Fitting a minibinder to an acidic helical surface

How can a small protein hold on to a surface where greasy patches lie among carboxylates? Burying a nonpolar side chain is generally favorable, while stripping water from an aspartate carries a cost. This was the problem posed by an archaeal dihydroneopterin aldolase and a 76-residue helical minibinder. Every structure here was computed, and each effect rests on how a prediction model scored the interface, with nothing measured.

The target sequence: MMSSTEKGESMLEDPLAVLLQRRGVTGVTTLALRDHVVEMELGILPEEQDRTQRIRFDVELHLIGAAAPAEDQIDQVLDYDFIIATIDAAAAGGRTNLLETVVADMLDTYMLPHEVEAASVTATKLDVYDGDAEVGCRMIRIRD

The starting binder: MRKYTKEELEKLAKMIKRMSPKWYKAVVKKLKKRGDEELLKKAEDYYETIQYALDNKDEELAEAAFYDLIKVAISR

Folding the sequences together gives this model.
């Protein structure tokens, strides 16, 4: 039986990294963006209409191959910009009804570079229920 | 270097058709705010190439041009 400490540490681990390790995938570099907040037009509820709301994104990309940091290159720095630019594109795309659609579309884009072996996107609505709750969607994509 | 089945190419083209206008809108907004007319013209050329490729069912060209548009989006 796992102790509470071991279980707590296990719950803090990146589940995709664990899955990739179990599949024998080595040489993985993870790029992570956490707590990135943008304003978006989103949702079907009456109180969501005619306004933006704050959405928090957490994104992890798991890279293998040529994307691994073999050299300190400008492309290596710009990989975080790819994460942010994808969020910006989602925000610029006009009103979307479902958060799940936004997350799925972002994952389609993140998986375009062959070096991305797996990706995770979490999007959290911060302004729902008069601030009494946060609701969100997380999707994980793994390359076949 | 990827091998795509016919179904995968059609899926890719549909995704690019859905996503590229969102990316173009974001890029244009960013570059106009920055006043970067040269990169703005490149973004427009890449977006036109995406549209041409999709109209002609050239999925590999559409993907290449979409990737180029993304590279403009992340450039300084």
């Amino acid at each position: 039986m796992m102790s509470s400490t071991e279980k707590g540490e296990s719950m803090l681990e990146d589940p995709l990294a664990v899955l990739l390790q179990r599949r024998g995938v080595t040489g993985v570099t993870t790029l992570a963006l956490r707590d990135h907040v943008v304003e978006m037009e989103l949702g079907i509820l009456p109180e969501e209409q005619d306004r933006t709301q704050r959405i928090r994104f957490d994104v992890e990309l798991h890279l293998i191959g040529a994307a691994a940091p073999a050299e300190d290159q400008i492309d290596q720095v710009l990989d975080y910009d790819f994460i942010i630019a994808t969020i910006d594109a989602a925000a610029a795309g006009g009103r979307t009804n479902l958060l799940e659609t936004v997350v799925a579309d972002m994952l389609d884009t993140y998986m375009l570079p062959h070096e991305v072996e797996a990706a995770s996107v979490t999007a959290t609505k911060l302004d729902v229920y008069d601030g009494d709750a946060e609701v969100g969607c997380r999707m994980i994509r793994i390359r076949d | 270097m990827r091998k795509y089945t016919k179904e995968e190419l059609e899926k890719l083209a549909k995704m690019i058709k859905r996503m590229s206008p969102k990316w173009y809108k974001a890029v244009v907004k960013k570059l106009k705010k920055r006043g970067d007319e040269e990169l703005l013209k490149k973004a427009e050329d890449y977006y036109e190439t995406i549209q041409y490729a999709l109209d002609n069912k050239d999925e590999e060209l559409a993907e290449a041009a979409f990737y180029d548009l993304i590279k403009v989006a992340i450039s300084r």

The binder's helix 1 laid W23 against the target's F82, A85, T86, A89 and T109, while its R18 and K22 paired with target aspartates. From helix 3, the binder's F66, I70 and I74 met the target's L112, F82 and D81, respectively. All substitutions were in the binder, each variant being built on and compared with the best design so far, initially the starting sequence.

K22->N, in helix 1, ranked about level with the start and was not kept. Lysine had touched the target's G93 and formed a salt bridge with its D105; asparagine retained only G93. That ion pair therefore seemed dispensable.

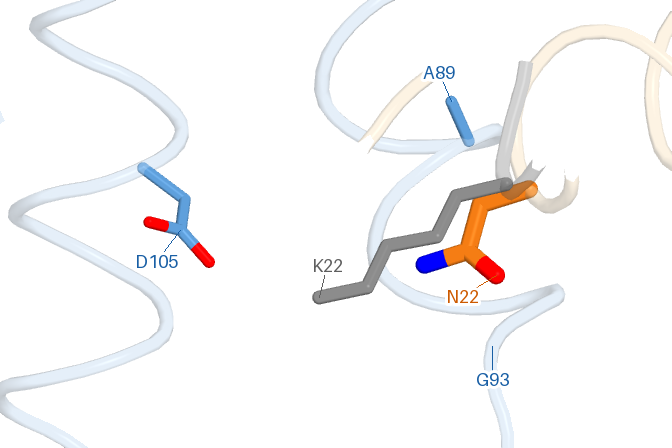
K22->N near target A89, G93 and D105, with the old side chain gray, the new one orange and target residues blue. Only one of the repeated predictions is pictured each time, with dashes for its possible hydrogen bonds; some don't hold up in repeat predictions, and the text doesn't count them.

I74->A, in helix 3, made the modelled interaction much weaker. Isoleucine had rested against the target's D81, whereas alanine only grazed D81 and A85. The binder's W23 also lost the target's F82, and its R2 stopped packing against H114, suggesting that bulk here helped seat the whole binder.

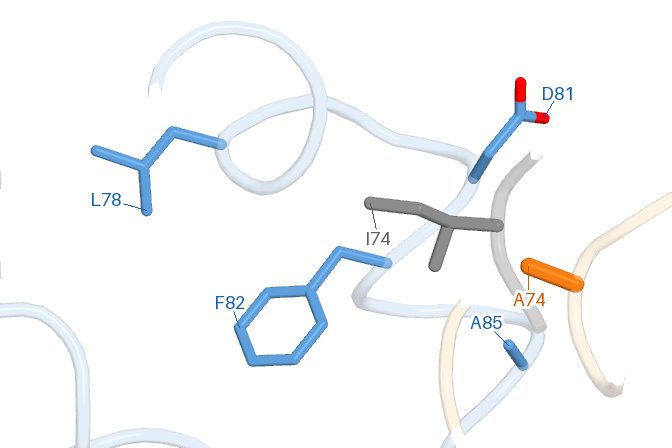
I74->A with target L78, D81, F82 and A85.

Combining M15->I, K22->N and I74->A gave a variant that ranked far lower. I15 kept methionine's contacts with the target's D108 and L112, N22 lacked the bridge to D105, and A74 still reached D81. The binder's L12 even gained the target's L112. The alanine, costly by itself, was the likeliest cause.

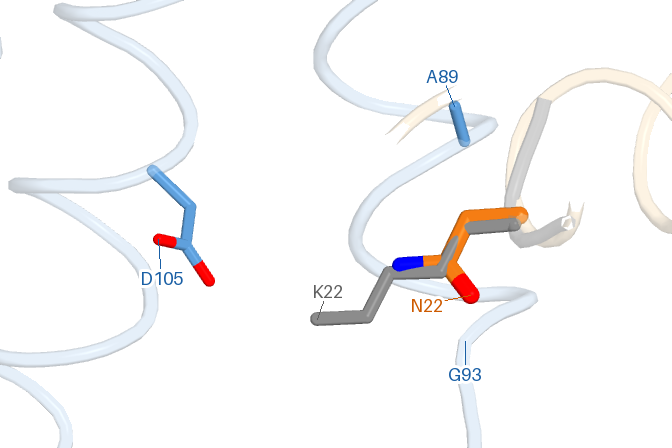
K22->N with target A89, G93 and D105.

M15->I alone left the score essentially unchanged and was set aside. The shorter, branched side chain in helix 1 stayed against the target's D108 but let go of L112, apparently at little cost.

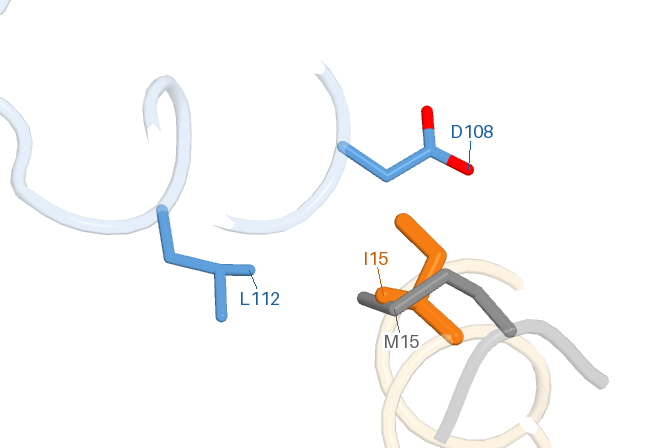
M15->I with target D108 and L112.

R2->E, M15->N and R18->E together were predicted to destabilize the complex severely. No reliable binding mode emerged. Originally, R2 had hydrogen-bonded to the target's H114, M15 had covered L112, and R18 had bridged to D105 and D108. A glutamate facing those aspartates plausibly brought repulsion, though no substitution was isolated.

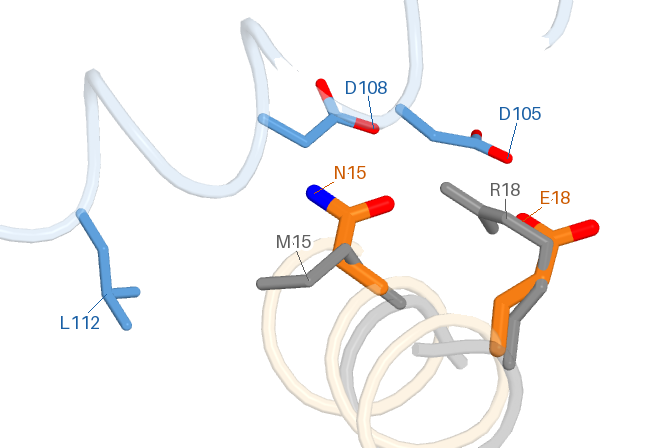
M15->N and R18->E with target D105, D108 and L112.

The variant with R2->L, K25->Q and A26->D underperformed badly in silico, and its placement was uncertain. R2 had contacted the target's H114, K25 had hydrogen-bonded to the backbone of A92, and A26 had sat against A89. Pressing a carboxylate onto that methyl group could have been costly, but the blame could not be apportioned.

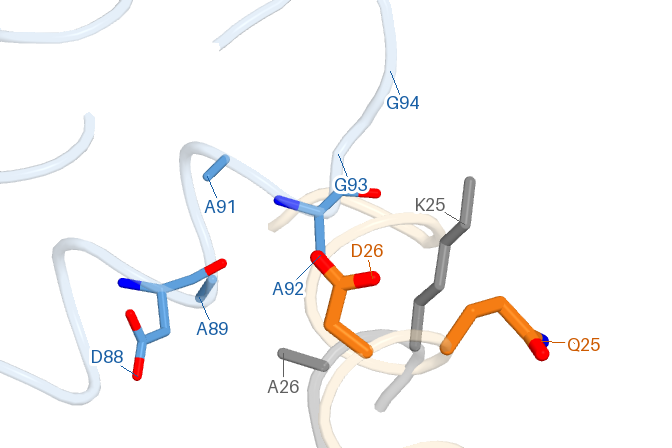
A26->D and K25->Q, overlaid on the earlier design's pose, with target D88, A89, A92 and G93.

With R2->Q, R18->N and I74->L, the design was inferior by the score. Q2 had no lasting hold on the target's H114, and N18 replaced arginine's salt bridges with a hydrogen bond to D105. Leucine extended the contact at position 74 from the target's D81 to V77 and F82, yet that broader packing did not rescue the combination.

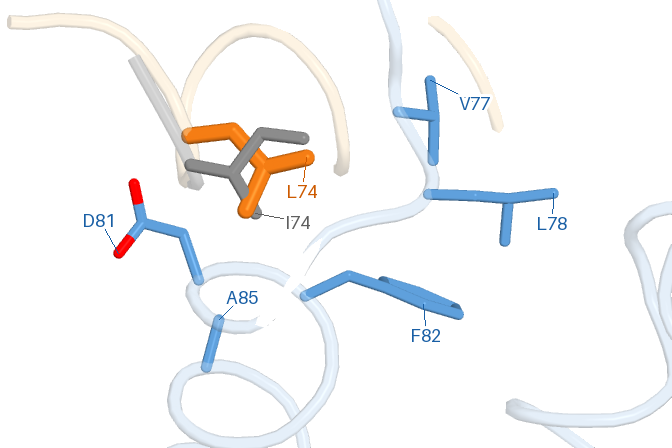
I74->L with target V77, D81 and F82.

Y4->W, F66->W and Y67->K sent the ranking sharply down, leaving no trustworthy pose. Y4, in the N-terminal loop, had merely brushed the target's H114, while F66 and Y67 in helix 3 had leaned on L112 and P113. Crowding by the larger rings and the loss of an aromatic face against proline were both possible explanations.

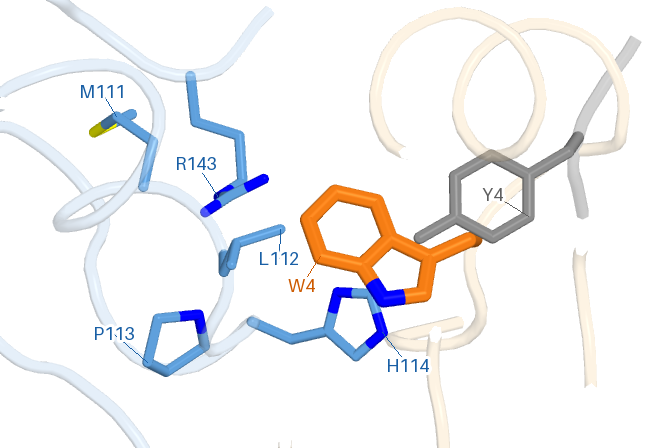
Y4->W, overlaid on the earlier design's pose, with target L112, P113 and H114.

The modelled interaction also became far weaker with R18->Y, A26->L and I74->P. The binder could not be placed with confidence. Tyrosine removed the charge facing the target's D105 and D108, leucine added bulk against A89, and proline, lacking an amide hydrogen, may have distorted helix 3 beside D81. Any of these could have contributed.

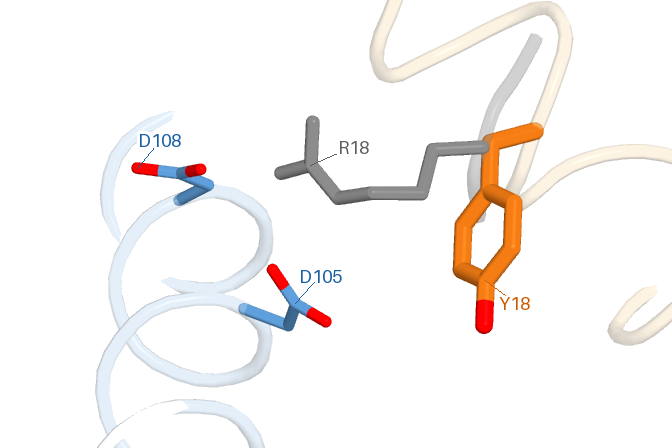
R18->Y with target D105 and D108.

M15->I, E63->D and F66->R proved markedly inferior by the score, with no dependable pose. All three original residues had touched the target's L112, E63 only lightly. Since I15 was tolerated alone, suspicion fell on the helix 3 substitutions, especially a charged arginine where phenylalanine had covered a leucine.

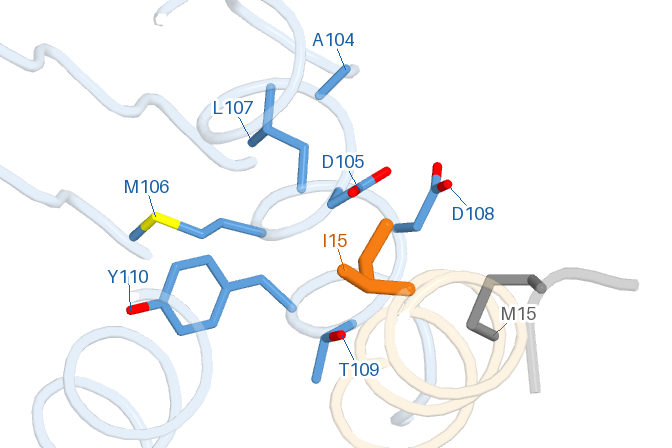
M15->I, overlaid on the earlier design's pose, with target D105, D108 and T109.

K25->E neither raised nor lowered the ranking appreciably. Lysine's hydrogen bond to the backbone of the target's A92 gave way to packing on A92 and a hydrogen bond to the backbone of G93. The binder's K22 lost G93, while its R76 gained a salt bridge to the target's D81. This edge of helix 1 seemed to accept either charge, and the lysine stayed.

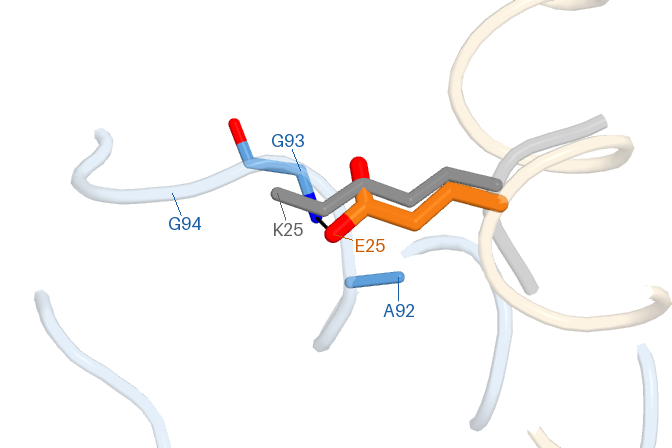
K25->E with target A92, G93 and G94.

R2->Y performed on a par with the start in silico and was not adopted. Tyrosine lay against the target's H114 without arginine's hydrogen bond, and the binder's R76 again paired with D81. The loop's hydrogen bond appeared inessential.

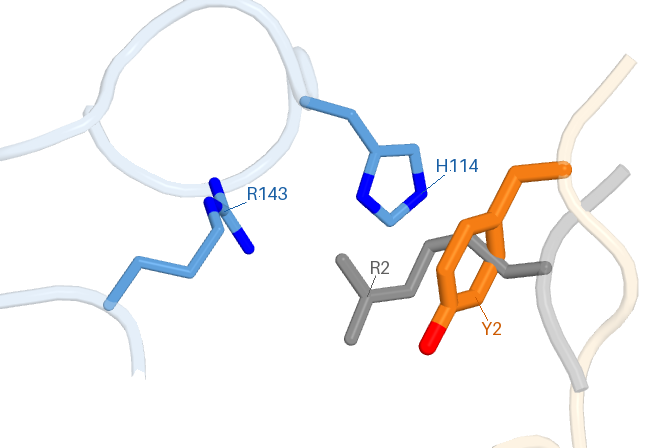
R2->Y with target H114 and R143.

Y4->F, K22->M and K25->E were predicted to destabilize the complex. F4 settled more fully on the target's H114 and reached L112, M22 traded the D105 bridge for contact with A90, and E25 only skimmed A92 and G93. Elsewhere, the binder's R18 lost its bridge to D108 and its W23 lost F82. Gains at the rim may have come at the center's expense.

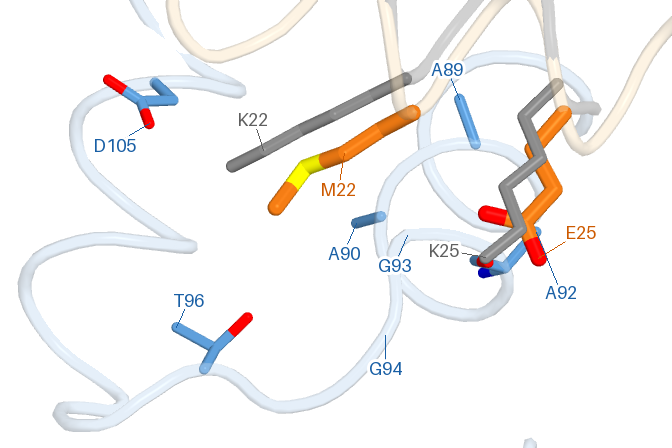
K22->M and K25->E with target A90, A92, G93 and D105.

K22->E by itself ranked far below the start, and no convincing pose remained. Neutral asparagine had been tolerated here, so losing lysine's salt bridge was an insufficient explanation. More probably, the new carboxylate was repelled by the target's D105.

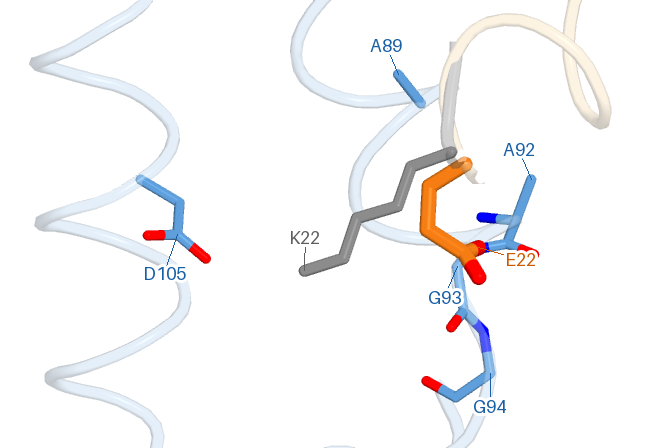
K22->E, overlaid on the earlier design's pose, with target A89, G93 and D105.

With M15->I, K22->N and K71->R, the modelled interaction got stronger, and all three were carried into the new best design so far. I15 retained the target's D108 but not L112, and N22 gave up D105 while touching A89 and G93. In helix 3, R71 grazed the target's Q73 and V77, where lysine had made no lasting contact, and the binder's R76 bridged to D81. The first two substitutions had been neutral singly, but R71 was never tested alone, so the gain belonged to the combination.

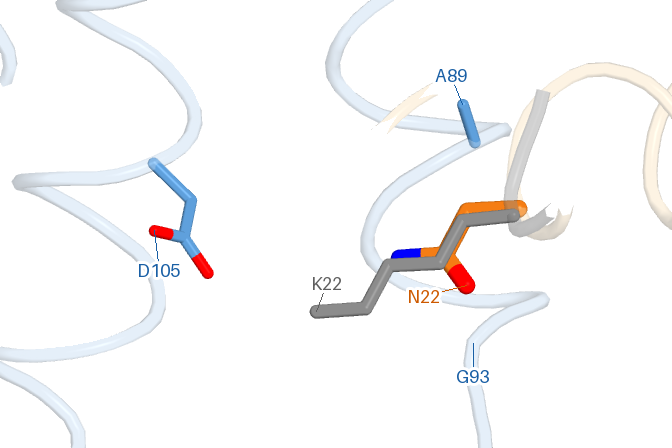
K22->N with target A89, G93 and D105.

On that background, A73->G ranked lower and was dropped. Alanine had lightly touched the target's A85; glycine made no stable contact, and the bridge from the binder's R76 to D81 disappeared. Glycine's flexibility may have loosened the end of helix 3.

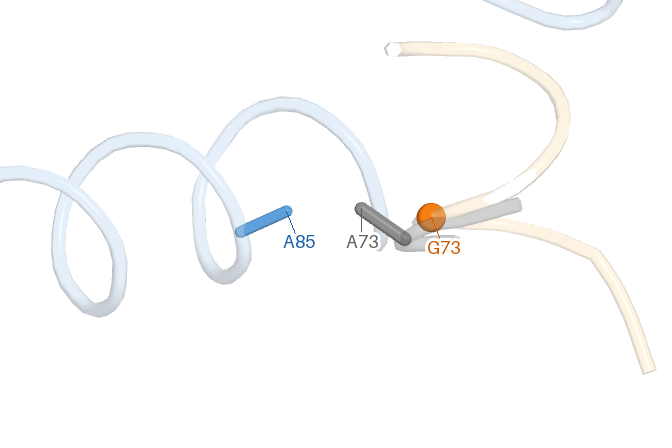
A73->G with target A85.

M19->Q, in helix 1, outperformed the best design so far in silico and was kept. Glutamine packed against the target's D105 as methionine had, while the binder's R18 lost its salt bridge to D108. A polar amide may suit a carboxylate neighbor better than a thioether does, but the contacts themselves did not explain the gain.

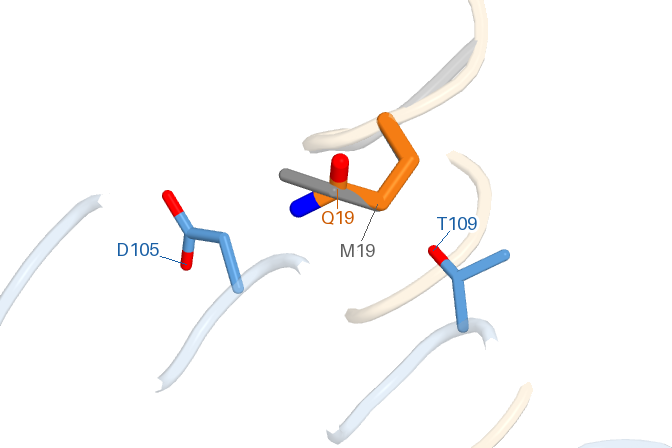
M19->Q with target D105 and T109.

The best design overall thus carried M15->I, M19->Q, K22->N and K71->R. It ranked above the start, with a confidently predicted interface.

Its sequence: MRKYTKEELEKLAKIIKRQSPNWYKAVVKKLKKRGDEELLKKAEDYYETIQYALDNKDEELAEAAFYDLIRVAISR

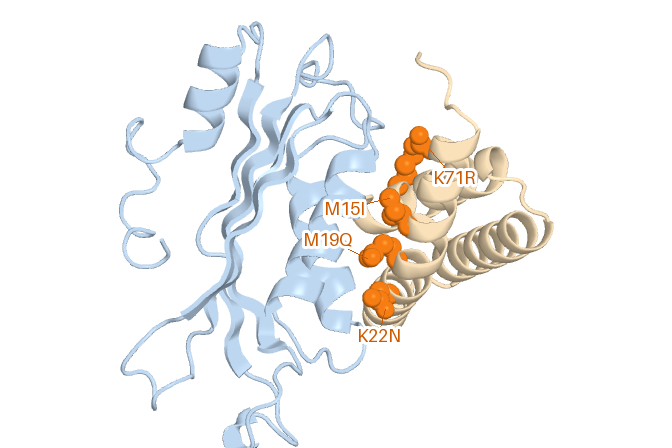
The whole final complex, with the target pale blue, the binder pale orange and side chains that differ from the start as orange spheres.

What did this target want from a binder? The predictions favored a nonpolar core, with the binder's W23 spread over the target's F82, A85, T86, A89 and T109, its I70 on F82, and its I15 and F66 on L112. W23 and I70 were never varied, so their case rested on contacts alone. The end of helix 3 did best with a bulky aliphatic residue at binder position 74, against the target's D81, and with alanine rather than glycine at 73.

Around the target's D105, the predictions favored positive or neutral polar partners: arginine at binder position 18, glutamine at 19 and asparagine at 22. Positions 2 and 25 were more permissive. The clearest things to avoid were a negative charge at 22 and a side chain as small as alanine at 74. Acids at 18 or 26, arginine at 66 and proline at 74 were also suspect, though they appeared only in combinations.